# Shaping a nanobody against ribosomal protein L18e

The surface this nanobody covers on archaeal 50S ribosomal protein L18e is built mainly from two helical stretches. One presents a tyrosine among nonpolar side chains and arginines, while the other offers glutamate, glutamine and lysine.

Target sequence: MTSANPLLRYASVMLERAAKEQKAPIWGVASRLLSGPTENRVAINLGRLSRIAAQDGALFVPGKVLGFGSIDKKVVVGAFSFSSSAKSKIESAGGTALTVEQFIKKYPKGSGVKLVK

Starting nanobody: QVQLVETGGGLVQTGGSLRLSCKASGRPIEFFTIGWFRQAPGKERDFVAKIFLLLGTTTYADSVKGRFTISRDNASNMVYLLMNNLKPEDTAVYYCAARLGGLNPDVEPEKYDYWGQGTQVTVSS

Predicted structure:
């Protein structure tokens, strides 16, 4: 369960705190997905993210967003990390790429958020 | 719980220097931001500087940039505020404060959950 990477530990602590404080189980699930074995962490390309996203939707990726493919929908995406190309493409479509802490601040209860994977 | 104790305040002449110390305890302290705030008589608490302990990233109020330096010693859980080129306007009670997290740019006192009791800094002409 525990990751040696201090940034992963920090992100999982913030997600667990949010789940408890906001009574939002989605963040507990996200924390477990993020802090699990490396092979179980989510890594998703923009092309696949685009297929599951709704216009003006909000998605949380408990892992990394990679830059392959394209996205032409305006979305708010939270993730542990983004490749620089993924972040640029999301922003070019009018969307927003947020860190874990920023995303929880925007969607504290996780209402309407699609948890990826 | 986080507990904070400030030391190092005192009287100093204009142009002088002073170093404040904040001893922090709590778990996990490494995921906290430690901030310095100051309050002059009759004024609200103003942000001075902050440091996110995990990454060492710092932010300064414009009024102190170039004069003050915040630093940390994670082995001893100490945070320092080195204040150079002090001015009478810097006279205040200085507080150390803590909050969980540090990747958001929040500098508002309301965002900090734990506070020390303060240490007086007086800058004389």
């Amino acid at each position: 369960m525990t990751s040696a990477n201090p940034l992963l530990r920090y992100a999982s602590v913030m997600l667990e705190r949010a789940a408890k404080e906001q009574k939002a189980p989605i963040w507990g699930v996200a924390s477990r997905l993020l802090s699990g074995p490396t092979e179980n962490r989510v890594a998703i390309n923009l092309g696949r993210l685009s297929r599951i996203a709704a216009q003006d939707g909000a998605l949380f990726v408990p892992g990394k967003v990679l830059g392959f493919g394209s996205i032409d929908k305006k979305v708010v995406v939270g993730a542990f990390s983004f490749s620089s190309s993924a972040k640029s493409k999301i922003e070019s479509a009018g969307g927003t790429a947020l860190t874990v802490e920023q995303f929880i601040k925007k969607y504290p209860k996780g209402s309407g958020v699609k948890l990826v994977k | 719980q986080v507990q904070l104790v400030e030391t190092g305040g005192g009287l100093v002449q204009t142009g002088g220097s002073l170093r404040l110390s904040c001893k922090a305890s709590g778990r996990p302290i490494e995921f906290f931001t430690i901030g310095w705030f100051r309050q002059a008589p009759g004024k609200e608490r103003d942000f001075v500087a902050k440091i996110f302990l995990l990454l060492g990233t710092t932010t300064y109020a414009d009024s102190v940039k170039g004069r003050f330096t915040i630093s940390r010693d994670n082995a001893s859980n100490m945070v320092y505020l080195l204040m150079n080129n002090l001015k009478p306007e810097d006279t205040a009670v200085y507080y150390c404060a803590a909050r969980l997290g540090g990747l958001n740019p929040d500098v508002e006192p309301e965002k900090y959950d734990y506070w020390g009791q303060g240490t007086q800094v007086t800058v004389s002409s």

Numbering runs sequentially along each chain, not by an antibody scheme. All structures and outcomes here are computed, not measured.

At the start, the binder's Phe31, Phe52, Leu54 and Leu103 gather around target Tyr10. Binder Glu30 and Asp106 form salt bridges with target Arg9 and Lys105, respectively. Each step mutates the best design so far.

## Step 1: F52L

Would the F52L variant bind more weakly than the starting design, or more strongly? Far more weakly, the prediction says. Phe52, in the binder's CDR2 loop, rests against target Tyr10, and with leucine no reliable binding pose emerges. A smaller, branched side chain may be a poor substitute for contact between two rings.

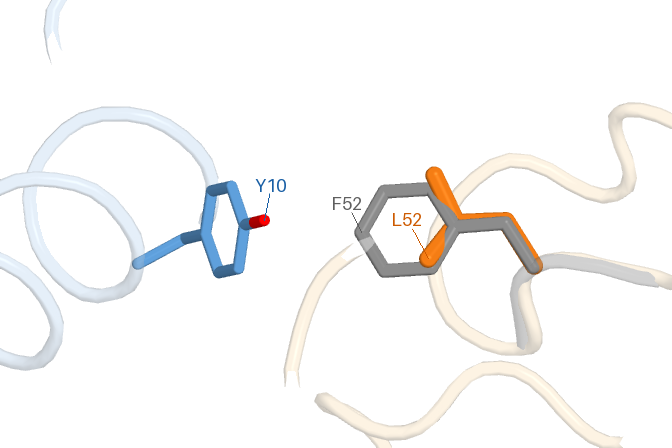
F52L laid onto the earlier pose beside target Tyr10, with the old side chain gray, the new one orange and target residues blue. The close-ups each come from a single predicted structure, whose polar contacts are dashed; the discussion ignores those that don't recur across predictions.

## Step 2: F31L and N104L

Does pairing F31L with N104L help or hurt? It hurts predicted binding badly. In CDR1, Phe31 lies against target Arg9, Tyr10 and Val13, while in CDR3, Asn104 hydrogen-bonds to target Glu101. The variant cannot be placed with confidence, and this step alone cannot divide the blame.

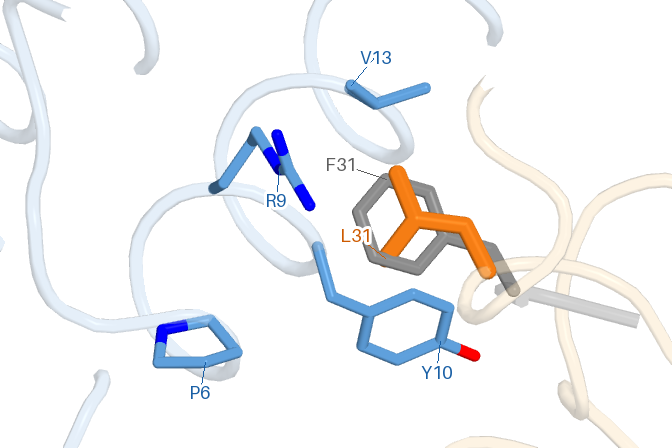
F31L with target Pro6, Arg9, Tyr10 and Val13.

## Step 3: F31L

True or false: F31L alone would favor binding. False; it is predicted to disfavor binding strongly. Even with binder Asn104 intact, the pose becomes uncertain. Leucine is still hydrophobic, so the broad, flat ring may be what lets Phe31 span three target residues.

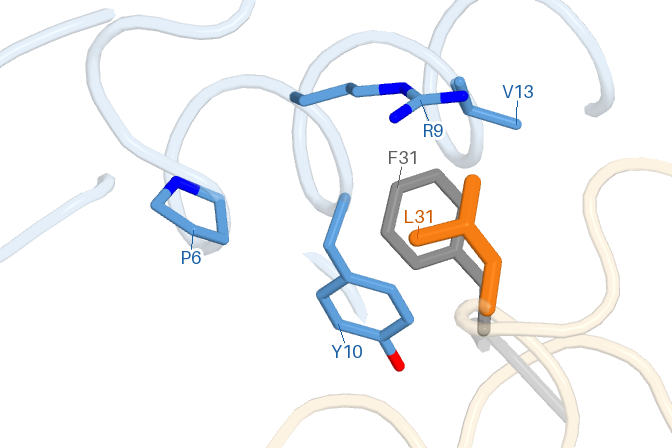
F31L beside target Pro6, Arg9, Tyr10 and Val13.

## Step 4: G102P and N104L

Would G102P with N104L tighten or loosen the modelled grip? Loosen it greatly, leaving no dependable pose. The backbone of binder Gly102 hydrogen-bonds to target Tyr10, and Asn104 bonds to target Glu101. Proline restricts the backbone and lacks an amide hydrogen, while leucine's side chain cannot hydrogen-bond, so either could contribute.

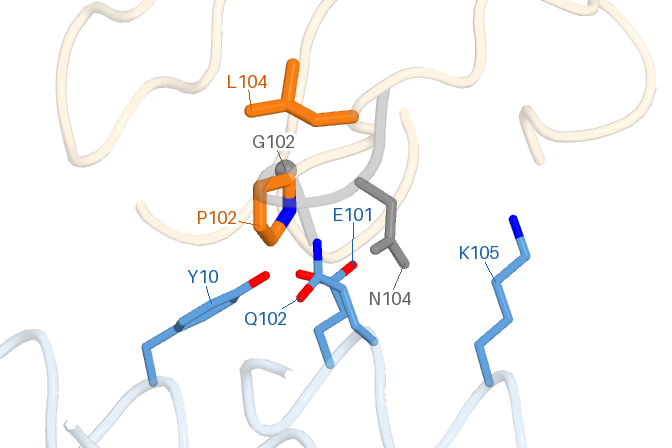
G102P and N104L laid onto the earlier pose, with target Tyr10, Glu101, Gln102 and Lys105.

## Step 5: L100F and L103D

Would the nanobody bind better or worse after L100F and L103D? Better, by prediction. In CDR3, Leu100 touches target Met14 and Arg17, and phenylalanine extends that reach to Tyr10 and Val13. Binder Asp103 keeps the backbone hydrogen bond to target Glu101, but trades leucine's contact with Tyr10 for a place against that like-charged glutamate.

The ring's wider coverage plausibly outweighs any repulsion, though neither mutation is tested alone. Both carry forward.

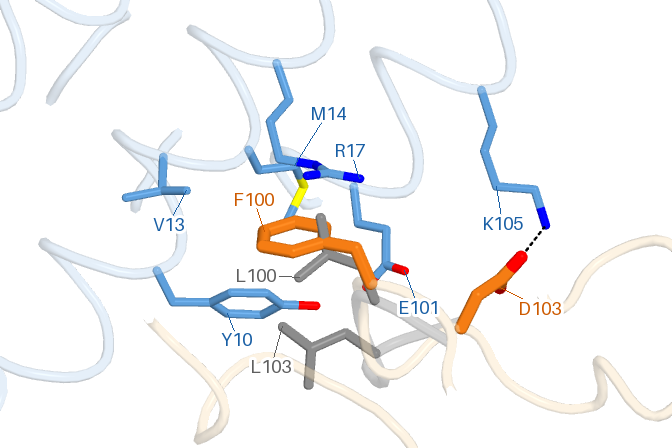
L100F and L103D with target Tyr10, Val13, Met14, Arg17, Glu101 and Lys105.

## Step 6: F31Y

Would the F31Y variant bind more weakly than the best design so far, or more strongly? More weakly, according to the computation. Tyrosine stays against target Tyr10 and Val13, but hydrogen-bonds to Arg9 instead of packing against it. An added polar bond apparently need not repay lost packing.

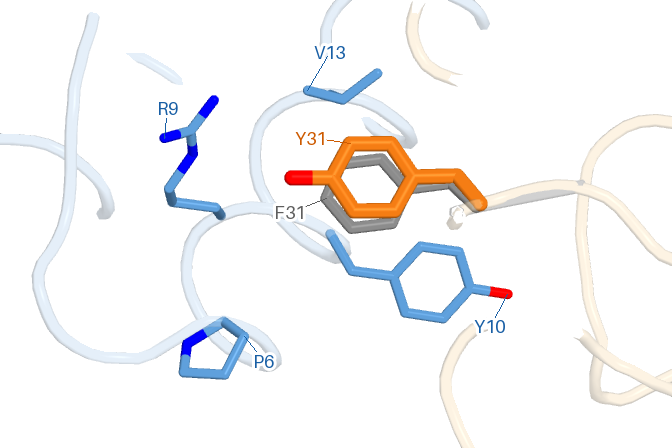
F31Y with target Pro6, Arg9, Tyr10 and Val13.

## Step 7: F52M and G102Y

Does F52M with G102Y help or hurt? It is predicted to hurt severely. Both original binder residues engage target Tyr10, and the variant has no trustworthy pose. Losing a ring in CDR2 or crowding the CDR3 backbone could be responsible.

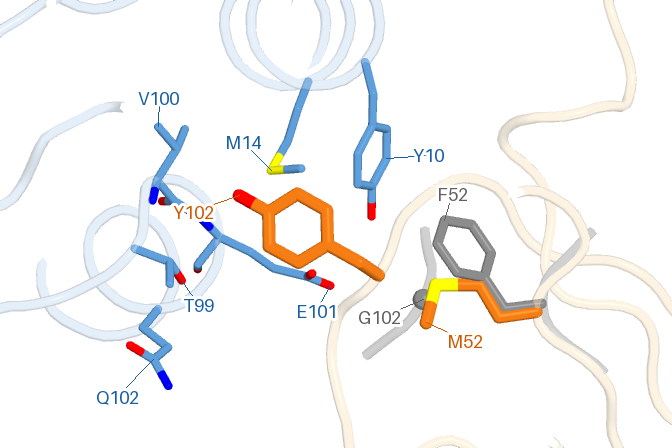
G102Y and F52M laid onto the earlier pose, with target Tyr10, Met14 and Thr99 through Gln102.

## Step 8: F52L and L54F

True or false: F52L with L54F would favor binding. False; expected binding falls sharply, and the pose is unresolved. These CDR2 residues both lean on target Tyr10, and the mutations swap their side chains. A ring at position 54 seems unable to replace the one at 52.

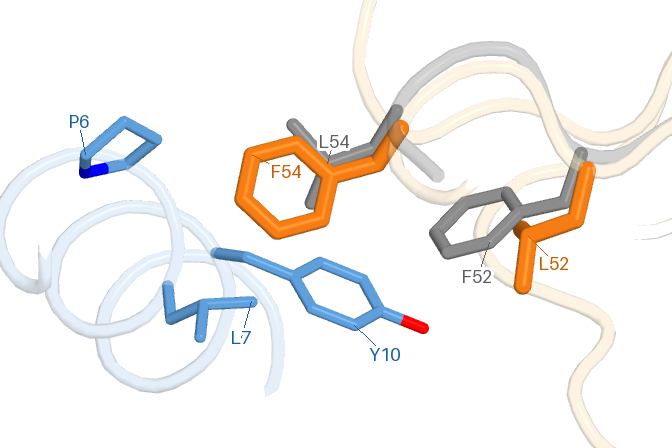
L54F and F52L laid onto the earlier pose, with target Pro6, Leu7 and Tyr10.

## Step 9: L54M and L55Y

Would L54M with L55Y tighten or loosen the grip? Loosen it, in the prediction. Binder Met54 keeps leucine's contact with target Tyr10 and adds Pro6 and Leu7. Binder Tyr55 settles against target Leu7, which Leu55 only grazes. These added contacts do not explain the loss.

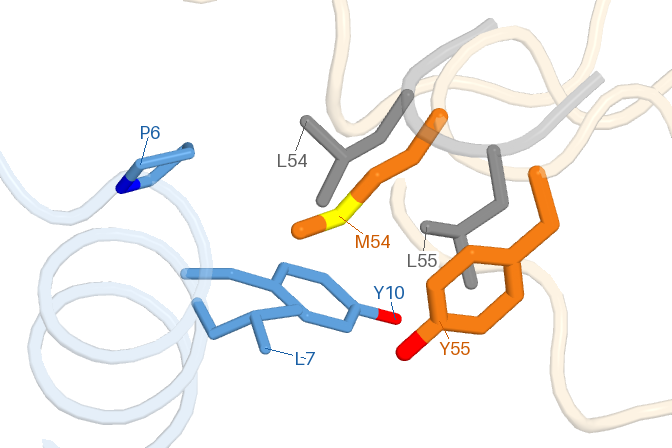
L54M and L55Y with target Pro6, Leu7 and Tyr10.

## Step 10: F31L

Would the nanobody, now carrying Phe100 and Asp103, bind better or worse after F31L? Far worse, as computed, with no convincing pose. Although binder Phe100 also covers target Tyr10 and Val13, it does not appear to make Phe31 dispensable.

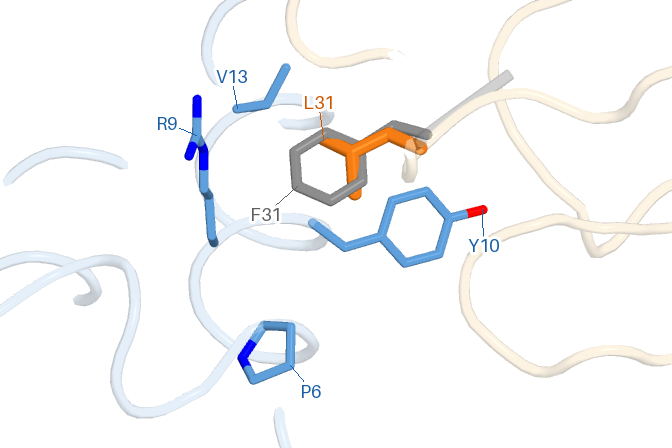
F31L near target Pro6, Arg9, Tyr10 and Val13.

## Step 11: F100V

Would the F100V variant bind more weakly or more strongly? Much more weakly, the model suggests, and its placement is uncertain. Valine is probably too short to cover target Tyr10, Val13, Met14 and Arg17 as the ring does. Even the original leucine reaches farther.

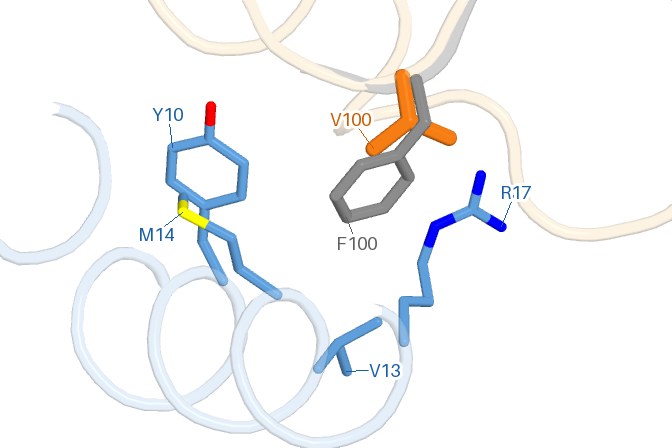
F100V laid onto the earlier pose, with target Tyr10, Val13, Met14 and Arg17.

## Step 12: F31L and L54F

Does F31L with L54F help or hurt? It hurts predicted binding greatly, and no clear pose remains. The binder loses its ring against target Arg9, Tyr10 and Val13, a change already damaging alone. Enlarging Leu54, which adjoins target Tyr10, brings no rescue.

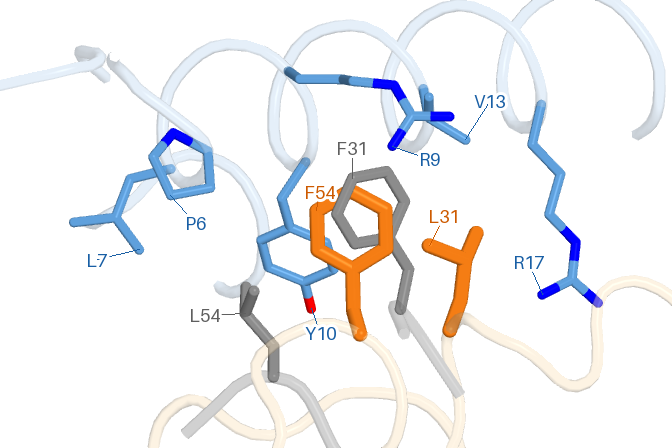
F31L and L54F with target Pro6, Leu7, Arg9, Tyr10, Val13 and Arg17.

## Step 13: G101N

True or false: G101N would favor binding. False; it is expected to disfavor it. The binder's Gly101, in CDR3, only brushes target Tyr10 and Glu101, whereas asparagine hydrogen-bonds to Tyr10. That gain does not account for the result; perhaps the loop needs glycine's backbone freedom.

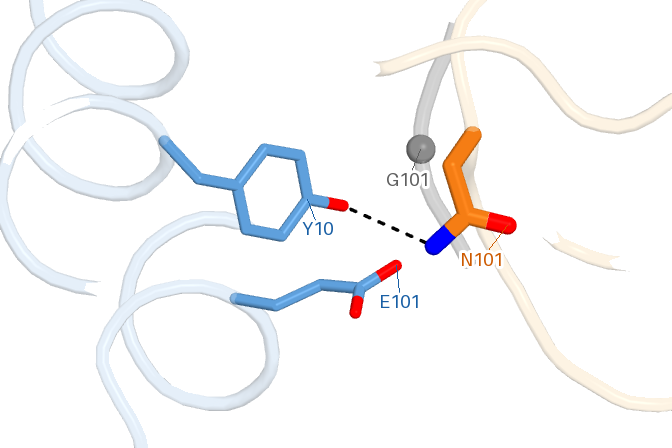
G101N with target Tyr10 and Glu101.

## Step 14: F100L and G102F

Would F100L with G102F tighten or loosen the modelled grip? Loosen it. Binder Leu100 stays against target Val13 and Arg17 and gains a backbone hydrogen bond to the latter, but loses Tyr10 and Met14. Binder Phe102 keeps glycine's backbone bond to target Tyr10, while binder Arg99 now lies near the similarly positive target Arg17. Reduced packing and repulsion may both matter.

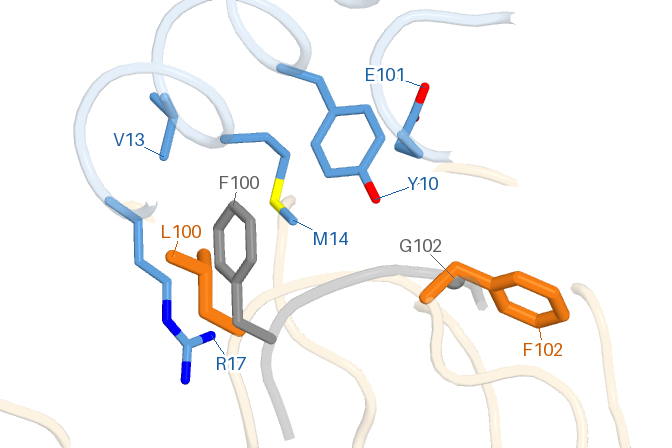
F100L and G102F with target Tyr10, Val13, Met14, Arg17 and Glu101.

## Step 15: F31M and D103W

Would the nanobody bind better or worse after F31M and D103W? Far worse, by prediction, with no reliable pose. Flexible methionine replaces the ring facing target Arg9, Tyr10 and Val13. Tryptophan removes a like charge beside target Glu101 but adds considerable bulk. Either could be at fault.

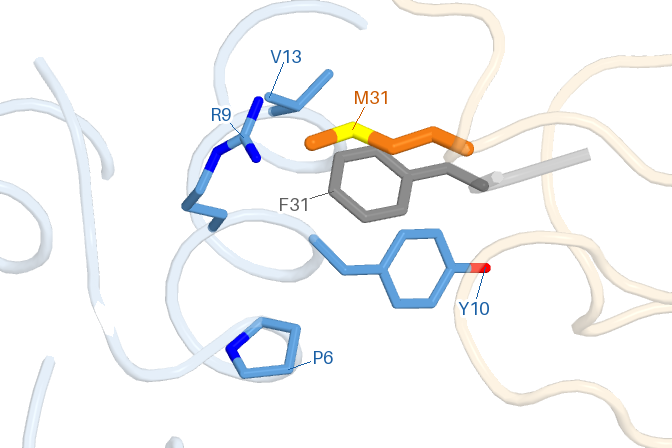
F31M with target Pro6, Arg9, Tyr10 and Val13.

## Step 16: G102P and D103P

Would a variant with G102P and D103P bind more weakly or more strongly? Much more weakly, in the computation, and it cannot be positioned confidently. Binder Gly102 and Asp103 make backbone hydrogen bonds to target Tyr10 and Glu101, respectively. Consecutive prolines probably disrupt that arrangement.

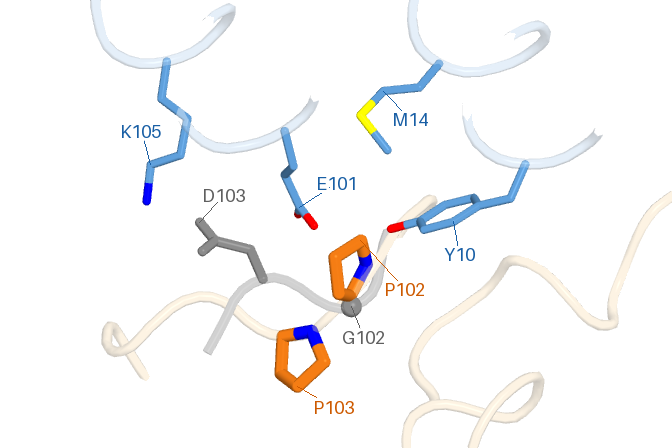
D103P and G102P laid onto the earlier pose, with target Tyr10, Met14, Glu101 and Lys105.

## Step 17: P28I

Does P28I help or hurt? It helps predicted binding. In CDR1, Pro28 skims target Arg9, and isoleucine merely skims target Val13, so contacts explain little. Removing proline may let the loop settle more comfortably. Ile28 carries forward.

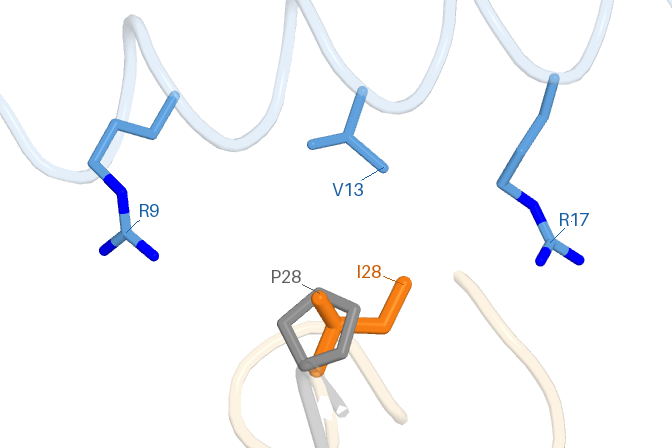
P28I with target Arg9, Val13 and Arg17.

## Step 18: N104L

True or false: N104L alone would favor binding. True, the prediction says. By now binder Asn104 has no stable target contact, whereas leucine nestles against target Glu101, Gln102 and Lys105, plausibly using their side chains' nonpolar stems. Binder Arg99 gains a salt bridge and Gly102 a backbone hydrogen bond, both with target Glu101, and binder Asp106 regains its bridge to target Lys105.

Leu104 is kept. Its earlier losses may reflect its partners, F31L and G102P, although the surrounding design has also changed.

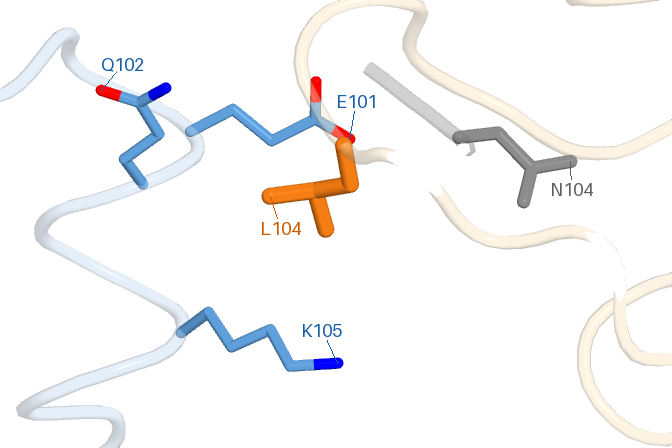
N104L with target Glu101, Gln102 and Lys105.

## The design with P28I, L100F, L103D and N104L

The best design overall carries these four mutations. It has a confidently modelled interface and is predicted to bind far better than the start.

Final sequence: QVQLVETGGGLVQTGGSLRLSCKASGRIIEFFTIGWFRQAPGKERDFVAKIFLLLGTTTYADSVKGRFTISRDNASNMVYLLMNNLKPEDTAVYYCAARFGGDLPDVEPEKYDYWGQGTQVTVSS

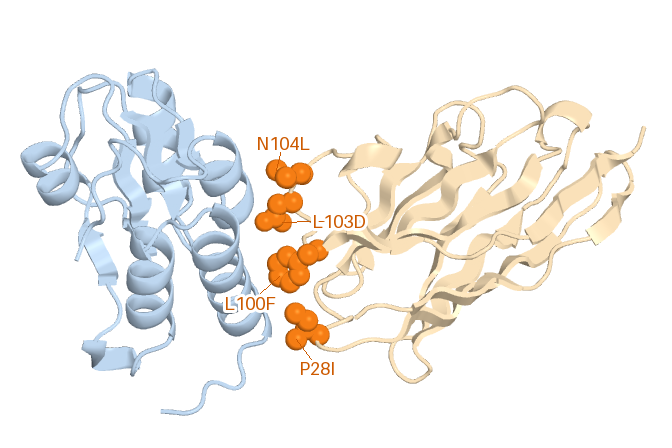
The whole final complex, with the target pale blue, the binder pale orange and side chains that differ from the start as orange spheres.

The predictions favor phenylalanines at binder positions 31, 52 and 100, surrounding target Tyr10 and covering its helix, with leucines at 54 and 55 alongside. They favor glycines at 101 and 102, and isoleucine over proline at 28. Against the other helix, they favor binder Leu104, with Arg99 and Asp106 pairing with target Glu101 and Lys105. Binder Asp103 bonds to target Thr99 and, through its backbone, Glu101, though its separate value is untested.

They argue against smaller side chains in place of the three rings, tyrosine at 31, and the tested combinations that enlarge 54 and 55 or put proline or bulky rings at 102 and 103. Above all, they favor preserving the aromatic packing around target Tyr10 over simply adding contacts.